# Substitutions in a minibinder against the toxin RelE

The starting design was an 87-residue minibinder, modelled with its second and third helices against a mostly helical surface of the addiction module toxin RelE from Bacillales. All structures and outcomes here were computed rather than measured, and real binding may differ.

Target sequence: MTREEIEQRLNALLSPYNVVIKFGQDAVEDLASYKKEQREEIIALIIKRGIKGPLIKPDGLGDPLHGELHGFTKIKPKKLGLRIVYRPLQNGMIRVEVIAIGPRDKKKVYALAAGRIMEFKKEMDHDR

Starting binder: QTARELLNPKEQKQADEIAELLIKRYVPEADEKDKILLRSGSLILMVNGGATGKKTYAYHDDIRLIAFIFSIKPESLDDVVEEVVGQ

Predicted complex (target, then binder):
Amino acid sequence: MTREEIEQRLNALLSPYNVVIKFGQDAVEDLASYKKEQREEIIALIIKRGIKGPLIKPDGLGDPLHGELHGFTKIKPKKLGLRIVYRPLQNGMIRVEVIAIGPRDKKKVYALAAGRIMEFKKEMDHDR
Amino acid sequence: QTARELLNPKEQKQADEIAELLIKRYVPEADEKDKILLRSGSLILMVNGGATGKKTYAYHDDIRLIAFIFSIKPESLDDVVEEVVGQ
């Protein structure tokens, strides 16, 4: 499953909401490392956040992250023990730019996200 | 081009009916954002083979995704599509 295929699938469903989902390539690889059933659950969680309010509080549902991840937030599923780390950007449309998907344990996903920031920002700027 | 624009008026009406049945039977507590997703999802399902019965892999993937979002059995969602299209 390519980045383009997953983005097209999600964004077809989100077009009425003025929201677009983008993935960093490393986040696509994170997603691919999960079994199909878990990948579908992760995708569903991203869509649900996109429809219910992807901006950082108070404008959306996102609790802000701090430090190197300033401007980022996360989706915290109740049952899965993982986090989906993204940043919301608004310029007419809301972009939900996913940087990392991974386990919360020992802050692993946040360390992954922090290490990806420089290349991720270059990727997202190129995609604009 | 939107999913709605890809369907003829009969197919558009069928998609709207699918969404209304899903809300009534499975998601009676749906808020407006939920209803919009069910409506847009029903249109996409119709485009991806729901209308013709020649259902694609994209149709089955979206059935599973929508069903998961709303805690509906995938078979039940597919059954509603077939019920409306087969009338």

On binder helix 2, Ile36, Leu37 and Ile44 covered target Ala12, Leu13, Pro16 and Tyr17. On helix 3, Leu65, Phe68 and Ile69 lay against target Glu41, Ile43, Ala44 and Ile47. Salt bridges joined binder Asp31 and Asp34 to target Lys52, and binder Asp62 to target Arg9.

Each candidate was made from the running best, initially this design, and compared with it. Substitutions carried forward only when they improved the prediction.

## 1. Leucine 65 to phenylalanine

Changing leucine 65 to phenylalanine left a much weaker predicted binder. The leucine had rested against target Ile43, Ala44 and Ile47, whereas the candidate could not be placed reliably on the target. Both side chains are hydrophobic, so the likely problem was the ring's size and rigid shape.

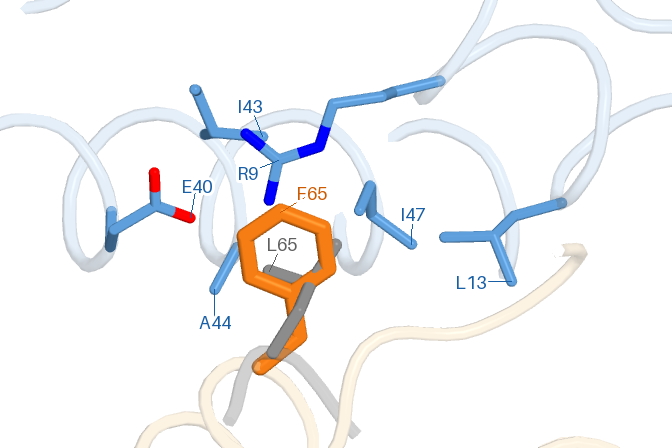
Leucine 65 (gray) to phenylalanine (orange), with target residues in blue, including Ile43, Ala44 and Ile47. Only one of the repeated predictions is pictured each time, with dashes for its possible hydrogen bonds; some don't hold up in repeat predictions, and the text doesn't count them.

## 2. Threonine 52 to serine

With threonine 52 changed to serine, the binder was predicted to be about as good. Neither residue made a lasting target contact from this binder loop, so the lost methyl group apparently mattered little. Elsewhere, binder Asp61 came near the like-charged target Glu40, at no evident cost.

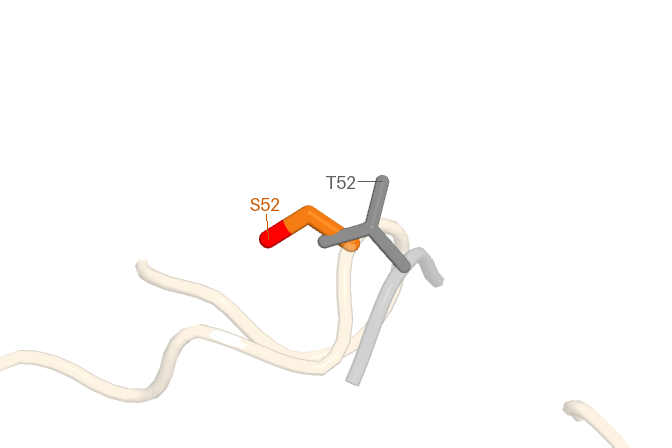
Threonine 52 to serine, with no target residue close enough to draw.

## 3. Leucine 37 to arginine

Modelling suggested that changing leucine 37 to arginine cost a great deal of affinity. The leucine had touched target Leu13 and made a backbone hydrogen bond to target Tyr17. No dependable binding arrangement emerged with arginine, probably because burying a charge among nonpolar groups is costly.

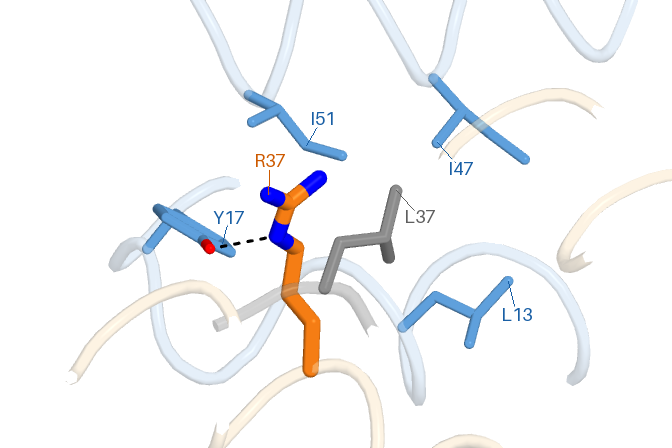
Leucine 37 to arginine, with target Leu13, Tyr17, Ile47 and Ile51.

## 4. Aspartate 31 to glutamate and leucine 37 to tyrosine

Together, aspartate 31 to glutamate and leucine 37 to tyrosine left predicted binding far weaker. The aspartate had paired with target Lys52 and the leucine had met target Leu13, but the candidate's placement was too uncertain to assign contacts. Glutamate's extra length or tyrosine's bulk could have been responsible, and neither was tested alone.

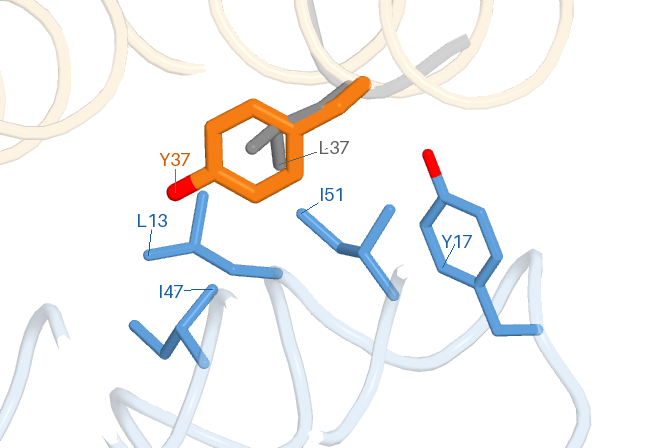
Leucine 37 to tyrosine, with target Leu13, Tyr17, Ile47 and Ile51.

## 5. Phenylalanine 68 to alanine

With phenylalanine 68 changed to alanine, the candidate was predicted to be a superior binder and became the running best. The ring had lain against target Glu41 and Ala44, while alanine only grazed Ala44. However, binder Arg64 gained packing and a salt bridge with target Glu40, and binder Leu37 settled against target Tyr17. Removing the ring may have let its neighbours seat better.

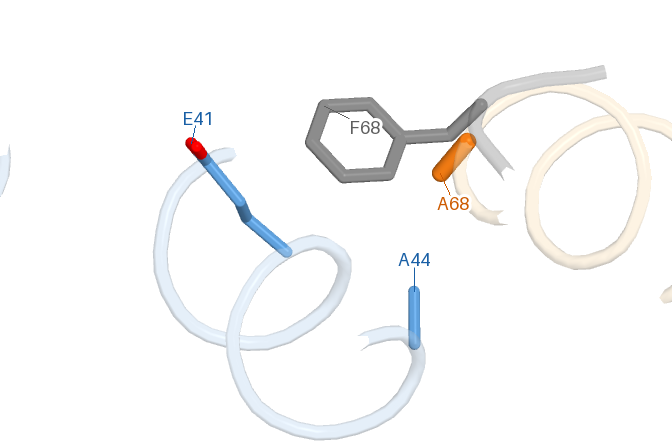
Phenylalanine 68 to alanine, with target Glu41 and Ala44.

## 6. Leucine 65 to valine

Modelling indicated a large loss of affinity on changing leucine 65 to valine. In the running best, the leucine reached target Leu13, Ile43, Ala44 and Ile47. Valine kept only Ile43, and binder Lys33 lost its hydrogen bond to the backbone of target Lys52. Taken with the phenylalanine result, this suggested a pocket closely matched to leucine.

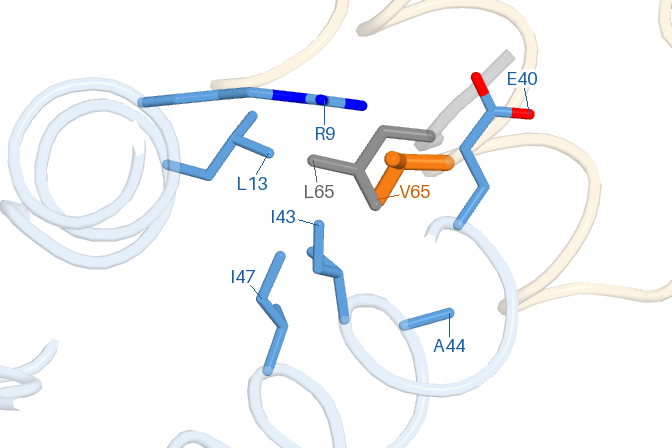
Leucine 65 to valine, with target residues including Leu13, Ile43, Ala44 and Ile47.

## 7. Isoleucine 69 to glycine

The substitution of isoleucine 69 to glycine left a far weaker binder in the prediction. Isoleucine had pressed against target Ala44 and Ile47, which glycine scarcely reached. The binder shifted, making new contacts with target Pro16 and Tyr17 but losing its salt bridges and hydrogen bond to target Lys52. Glycine probably removed a hydrophobic support and may also have loosened helix 3.

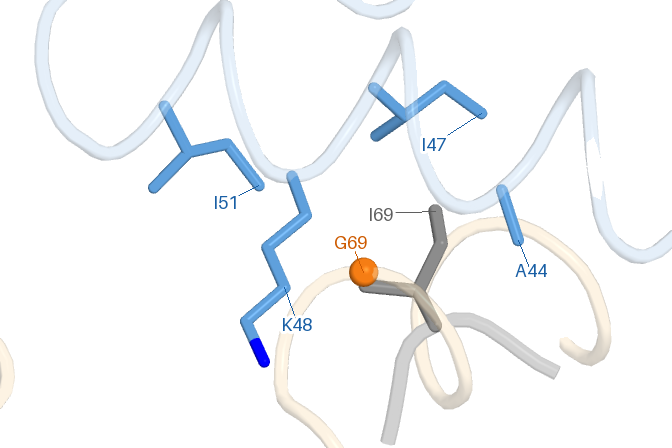
Isoleucine 69 to glycine, with target Ala44, Ile47, Lys48 and Ile51.

## 8. Serine 40 to asparagine

With serine 40 changed to asparagine, the candidate was predicted to be far superior and became the running best, retaining Ala68. From helix 2, serine had only brushed target Leu13 and Pro16. Asparagine hydrogen-bonded to target Ser15 and the backbone of Ala12 and Leu13, and rested against Pro16. Its longer side chain apparently reached polar partners that serine could not, outweighing the loss of binder Arg64's contacts with target Glu40.

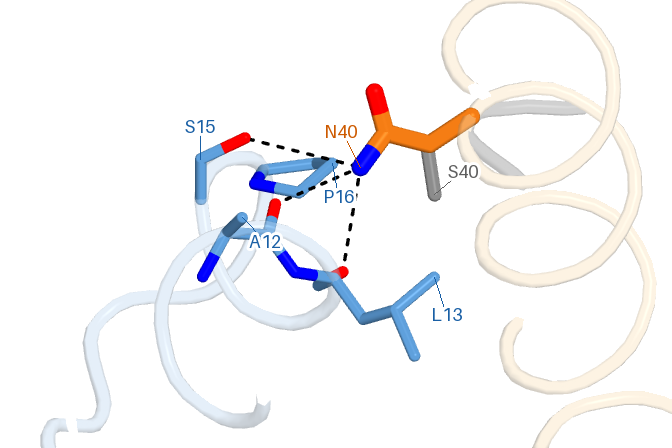
Serine 40 to asparagine, with target Ala12, Leu13, Ser15 and Pro16.

## 9. Tyrosine 57 to lysine

Modelling suggested that the binder roughly retained its affinity on changing tyrosine 57 to lysine. Neither residue consistently touched the target from this part of helix 3, which probably explained why so large a chemical change was tolerated.

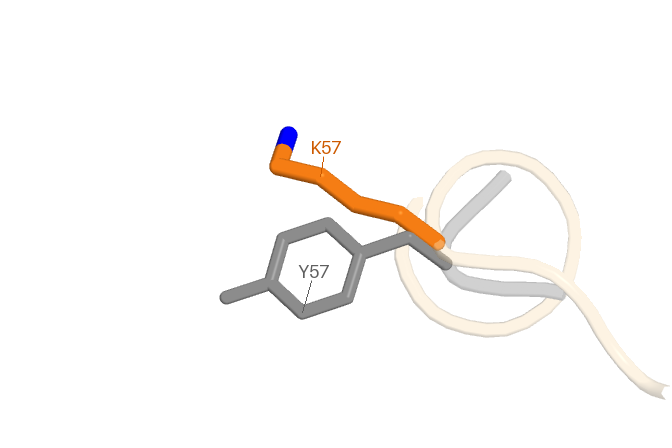
Tyrosine 57 to lysine, with no target residue near enough to show.

## 10. Aspartate 61 to glutamine

Changing aspartate 61 to glutamine left an about equally good predicted binder. Both residues leaned on target Arg9 from helix 3 and made a backbone hydrogen bond to it. Neither interaction requires a negative side chain, so the charge seemed dispensable.

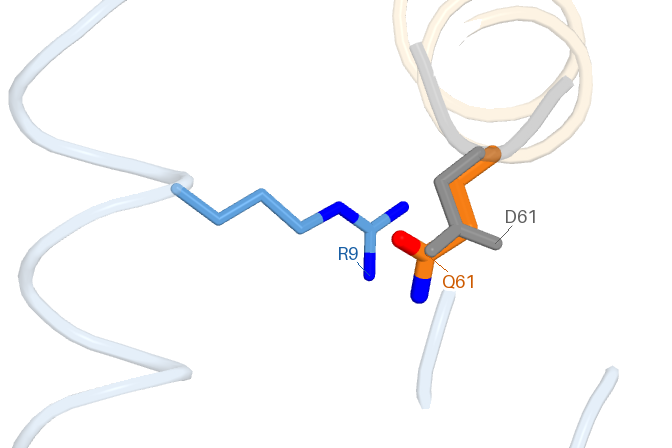
Aspartate 61 to glutamine, with target Arg9.

## 11. Leucine 65 to phenylalanine

With leucine 65 changed to phenylalanine, now alongside Asn40 and Ala68, the binder was predicted to be far inferior. The leucine had been nestled among target Arg9, Leu13, Ile43, Ala44 and Ile47, and the ring again gave no trustworthy complex. Gains elsewhere had apparently made no room for it.

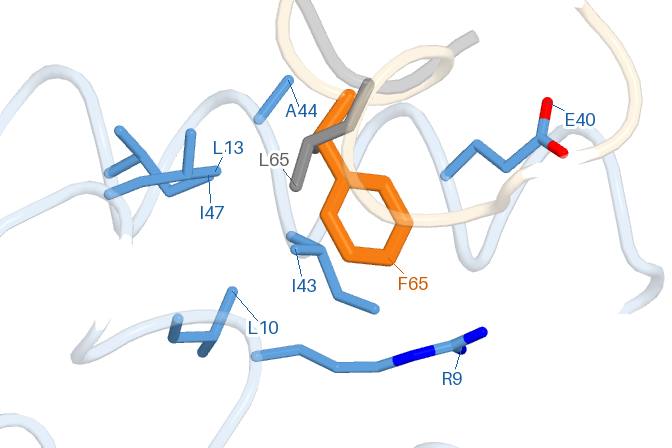
Leucine 65 to phenylalanine, with target residues including Arg9, Leu13, Ile43, Ala44 and Ile47.

## 12. Aspartate 31 to leucine

Modelled affinity fell sharply on changing aspartate 31 to leucine. The aspartate had reached from a binder loop to form a salt bridge with target Lys52, and with leucine the binding arrangement became uncertain. Leucine cannot pair with a charge, so that bridge was probably important, although an effect on the loop's shape was also possible.

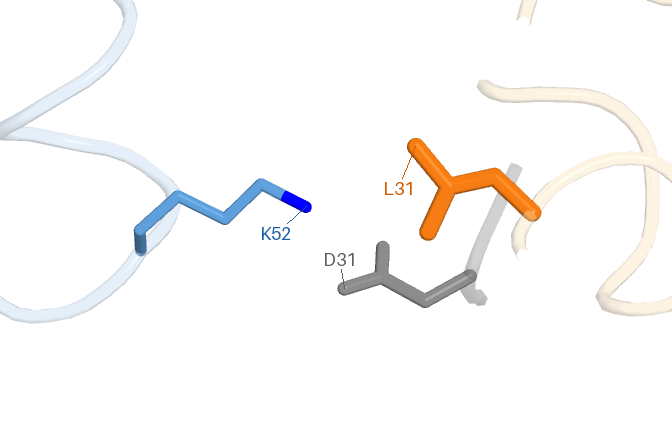
Aspartate 31 to leucine, overlaid on the earlier design's pose, with target Lys52.

## 13. Isoleucine 69 to glutamine

Changing isoleucine 69 to glutamine left predicted binding much weaker. Isoleucine had covered target Ala44, Ile47 and Lys48, with a backbone hydrogen bond to Lys48, while the glutamine candidate found no convincing fit. Together with the glycine result, this suggested that the site needed bulk, and specifically nonpolar bulk.

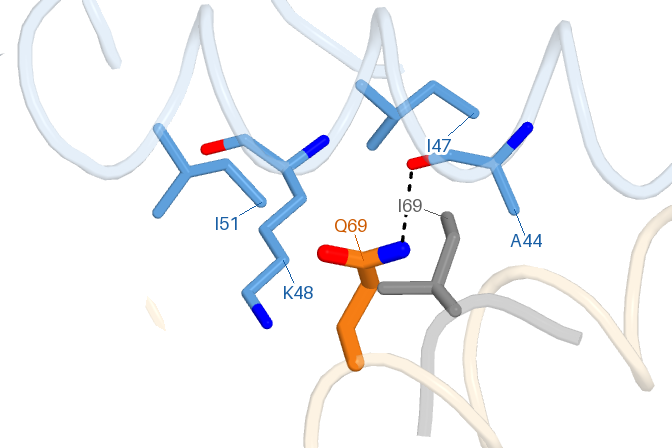
Isoleucine 69 to glutamine, with target Ala44, Ile47, Lys48 and Ile51.

## 14. Isoleucine 36 to lysine

With isoleucine 36 changed to lysine, the binder was predicted to be roughly equivalent. Both side chains lay against target Pro16 and Tyr17. Lysine's hydrocarbon stem could plausibly supply that packing while its charged tip stayed in water.

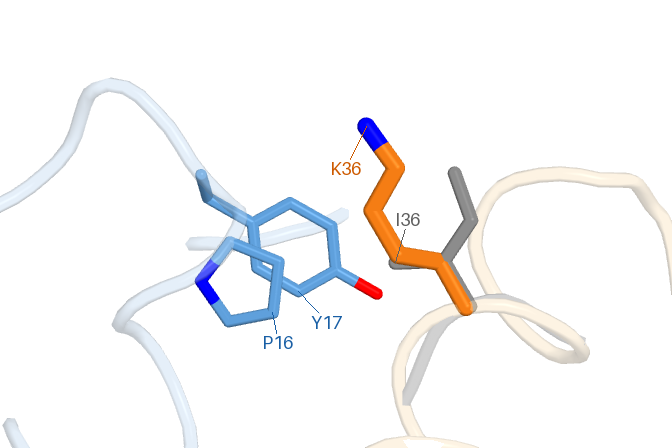
Isoleucine 36 to lysine, with target Pro16 and Tyr17.

## 15. Asparagine 40 to leucine and isoleucine 69 to leucine

Modelling suggested that combining asparagine 40 to leucine with isoleucine 69 to leucine greatly reduced affinity. Binder Leu40 touched target Leu13 and Pro16 but lacked asparagine's hydrogen bonds. Binder Leu69 still met target Ala44, Ile47 and Lys48, without the backbone hydrogen bond. Elsewhere, binder Lys33 gained contacts with target Ile51, and binder Ile66 parted from target Leu13. The missing hydrogen bonds offered a plausible cause, but the two substitutions' effects could not be separated.

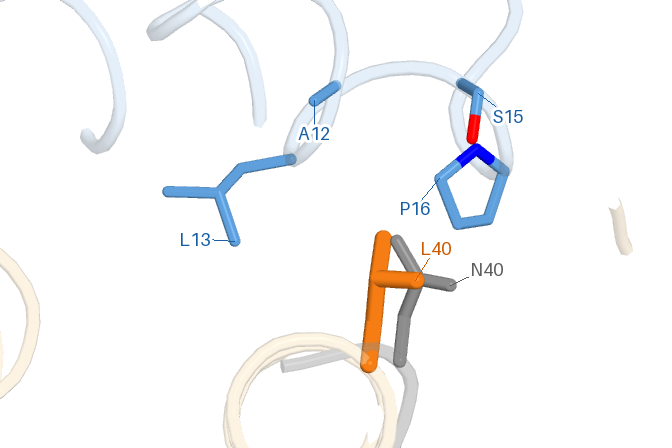
Asparagine 40 to leucine, with target Ala12, Leu13, Ser15 and Pro16.

## 16. Aspartate 34 to glutamate and alanine 68 to valine

Together, aspartate 34 to glutamate and alanine 68 to valine left a stronger predicted binder, which became the running best. Glutamate kept the salt bridge to target Lys52 and added packing against it. Valine sat against target Glu40, Glu41 and Ala44, a surface alanine had only skimmed, although binder Leu37 lost contact with target Ile51. Either modest enlargement, or both, could have produced the gain.

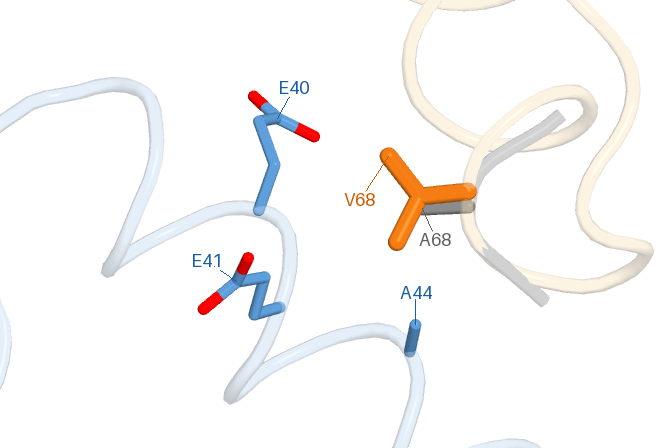
Alanine 68 to valine, with target Glu40, Glu41 and Ala44.

## The overall best design

Candidate 16 was the overall best and was predicted to bind far better than the start, with a confidently modelled interface. Its net substitutions were aspartate 34 to glutamate, serine 40 to asparagine and phenylalanine 68 to valine.

Final binder: QTARELLNPKEQKQADEIAELLIKRYVPEADEKEKILLRNGSLILMVNGGATGKKTYAYHDDIRLIAVIFSIKPESLDDVVEEVVGQ

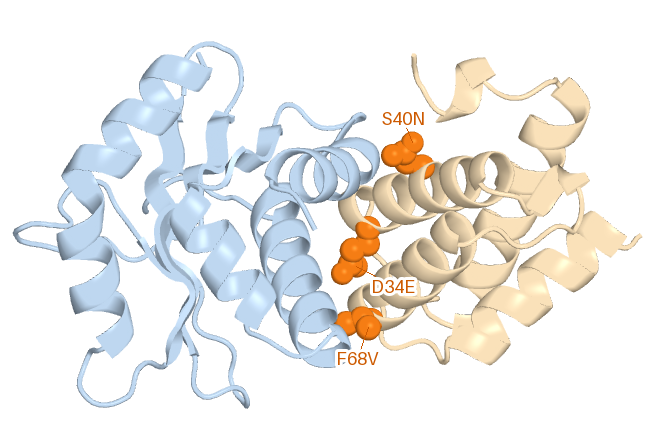
The final complex, with the target pale blue, the binder pale orange and side chains that differ from the start as orange spheres.

## What this target wants from a binder

The predictions favored a closely fitted aliphatic centre, with binder Leu37, Leu65 and Ile69 covering the patch around target Leu13, Ile43, Ala44 and Ile47. Around it, they favored asparagine at binder position 40, bonding to the backbone of target Ala12 and Leu13, and acidic residues at 31 and 34, facing target Lys52. Binder Asp62 kept its salt bridge to target Arg9 but was never varied. Position 68 suited a small nonpolar residue: alanine beat phenylalanine, and valine did better still when paired with Glu34.

Binder positions 36, 52, 57 and 61 tolerated the one substitution tried at each. The predictions argued against arginine at 37, a larger or smaller side chain at 65, a polar or absent side chain at 69, and a hydrophobic replacement for the acid at 31.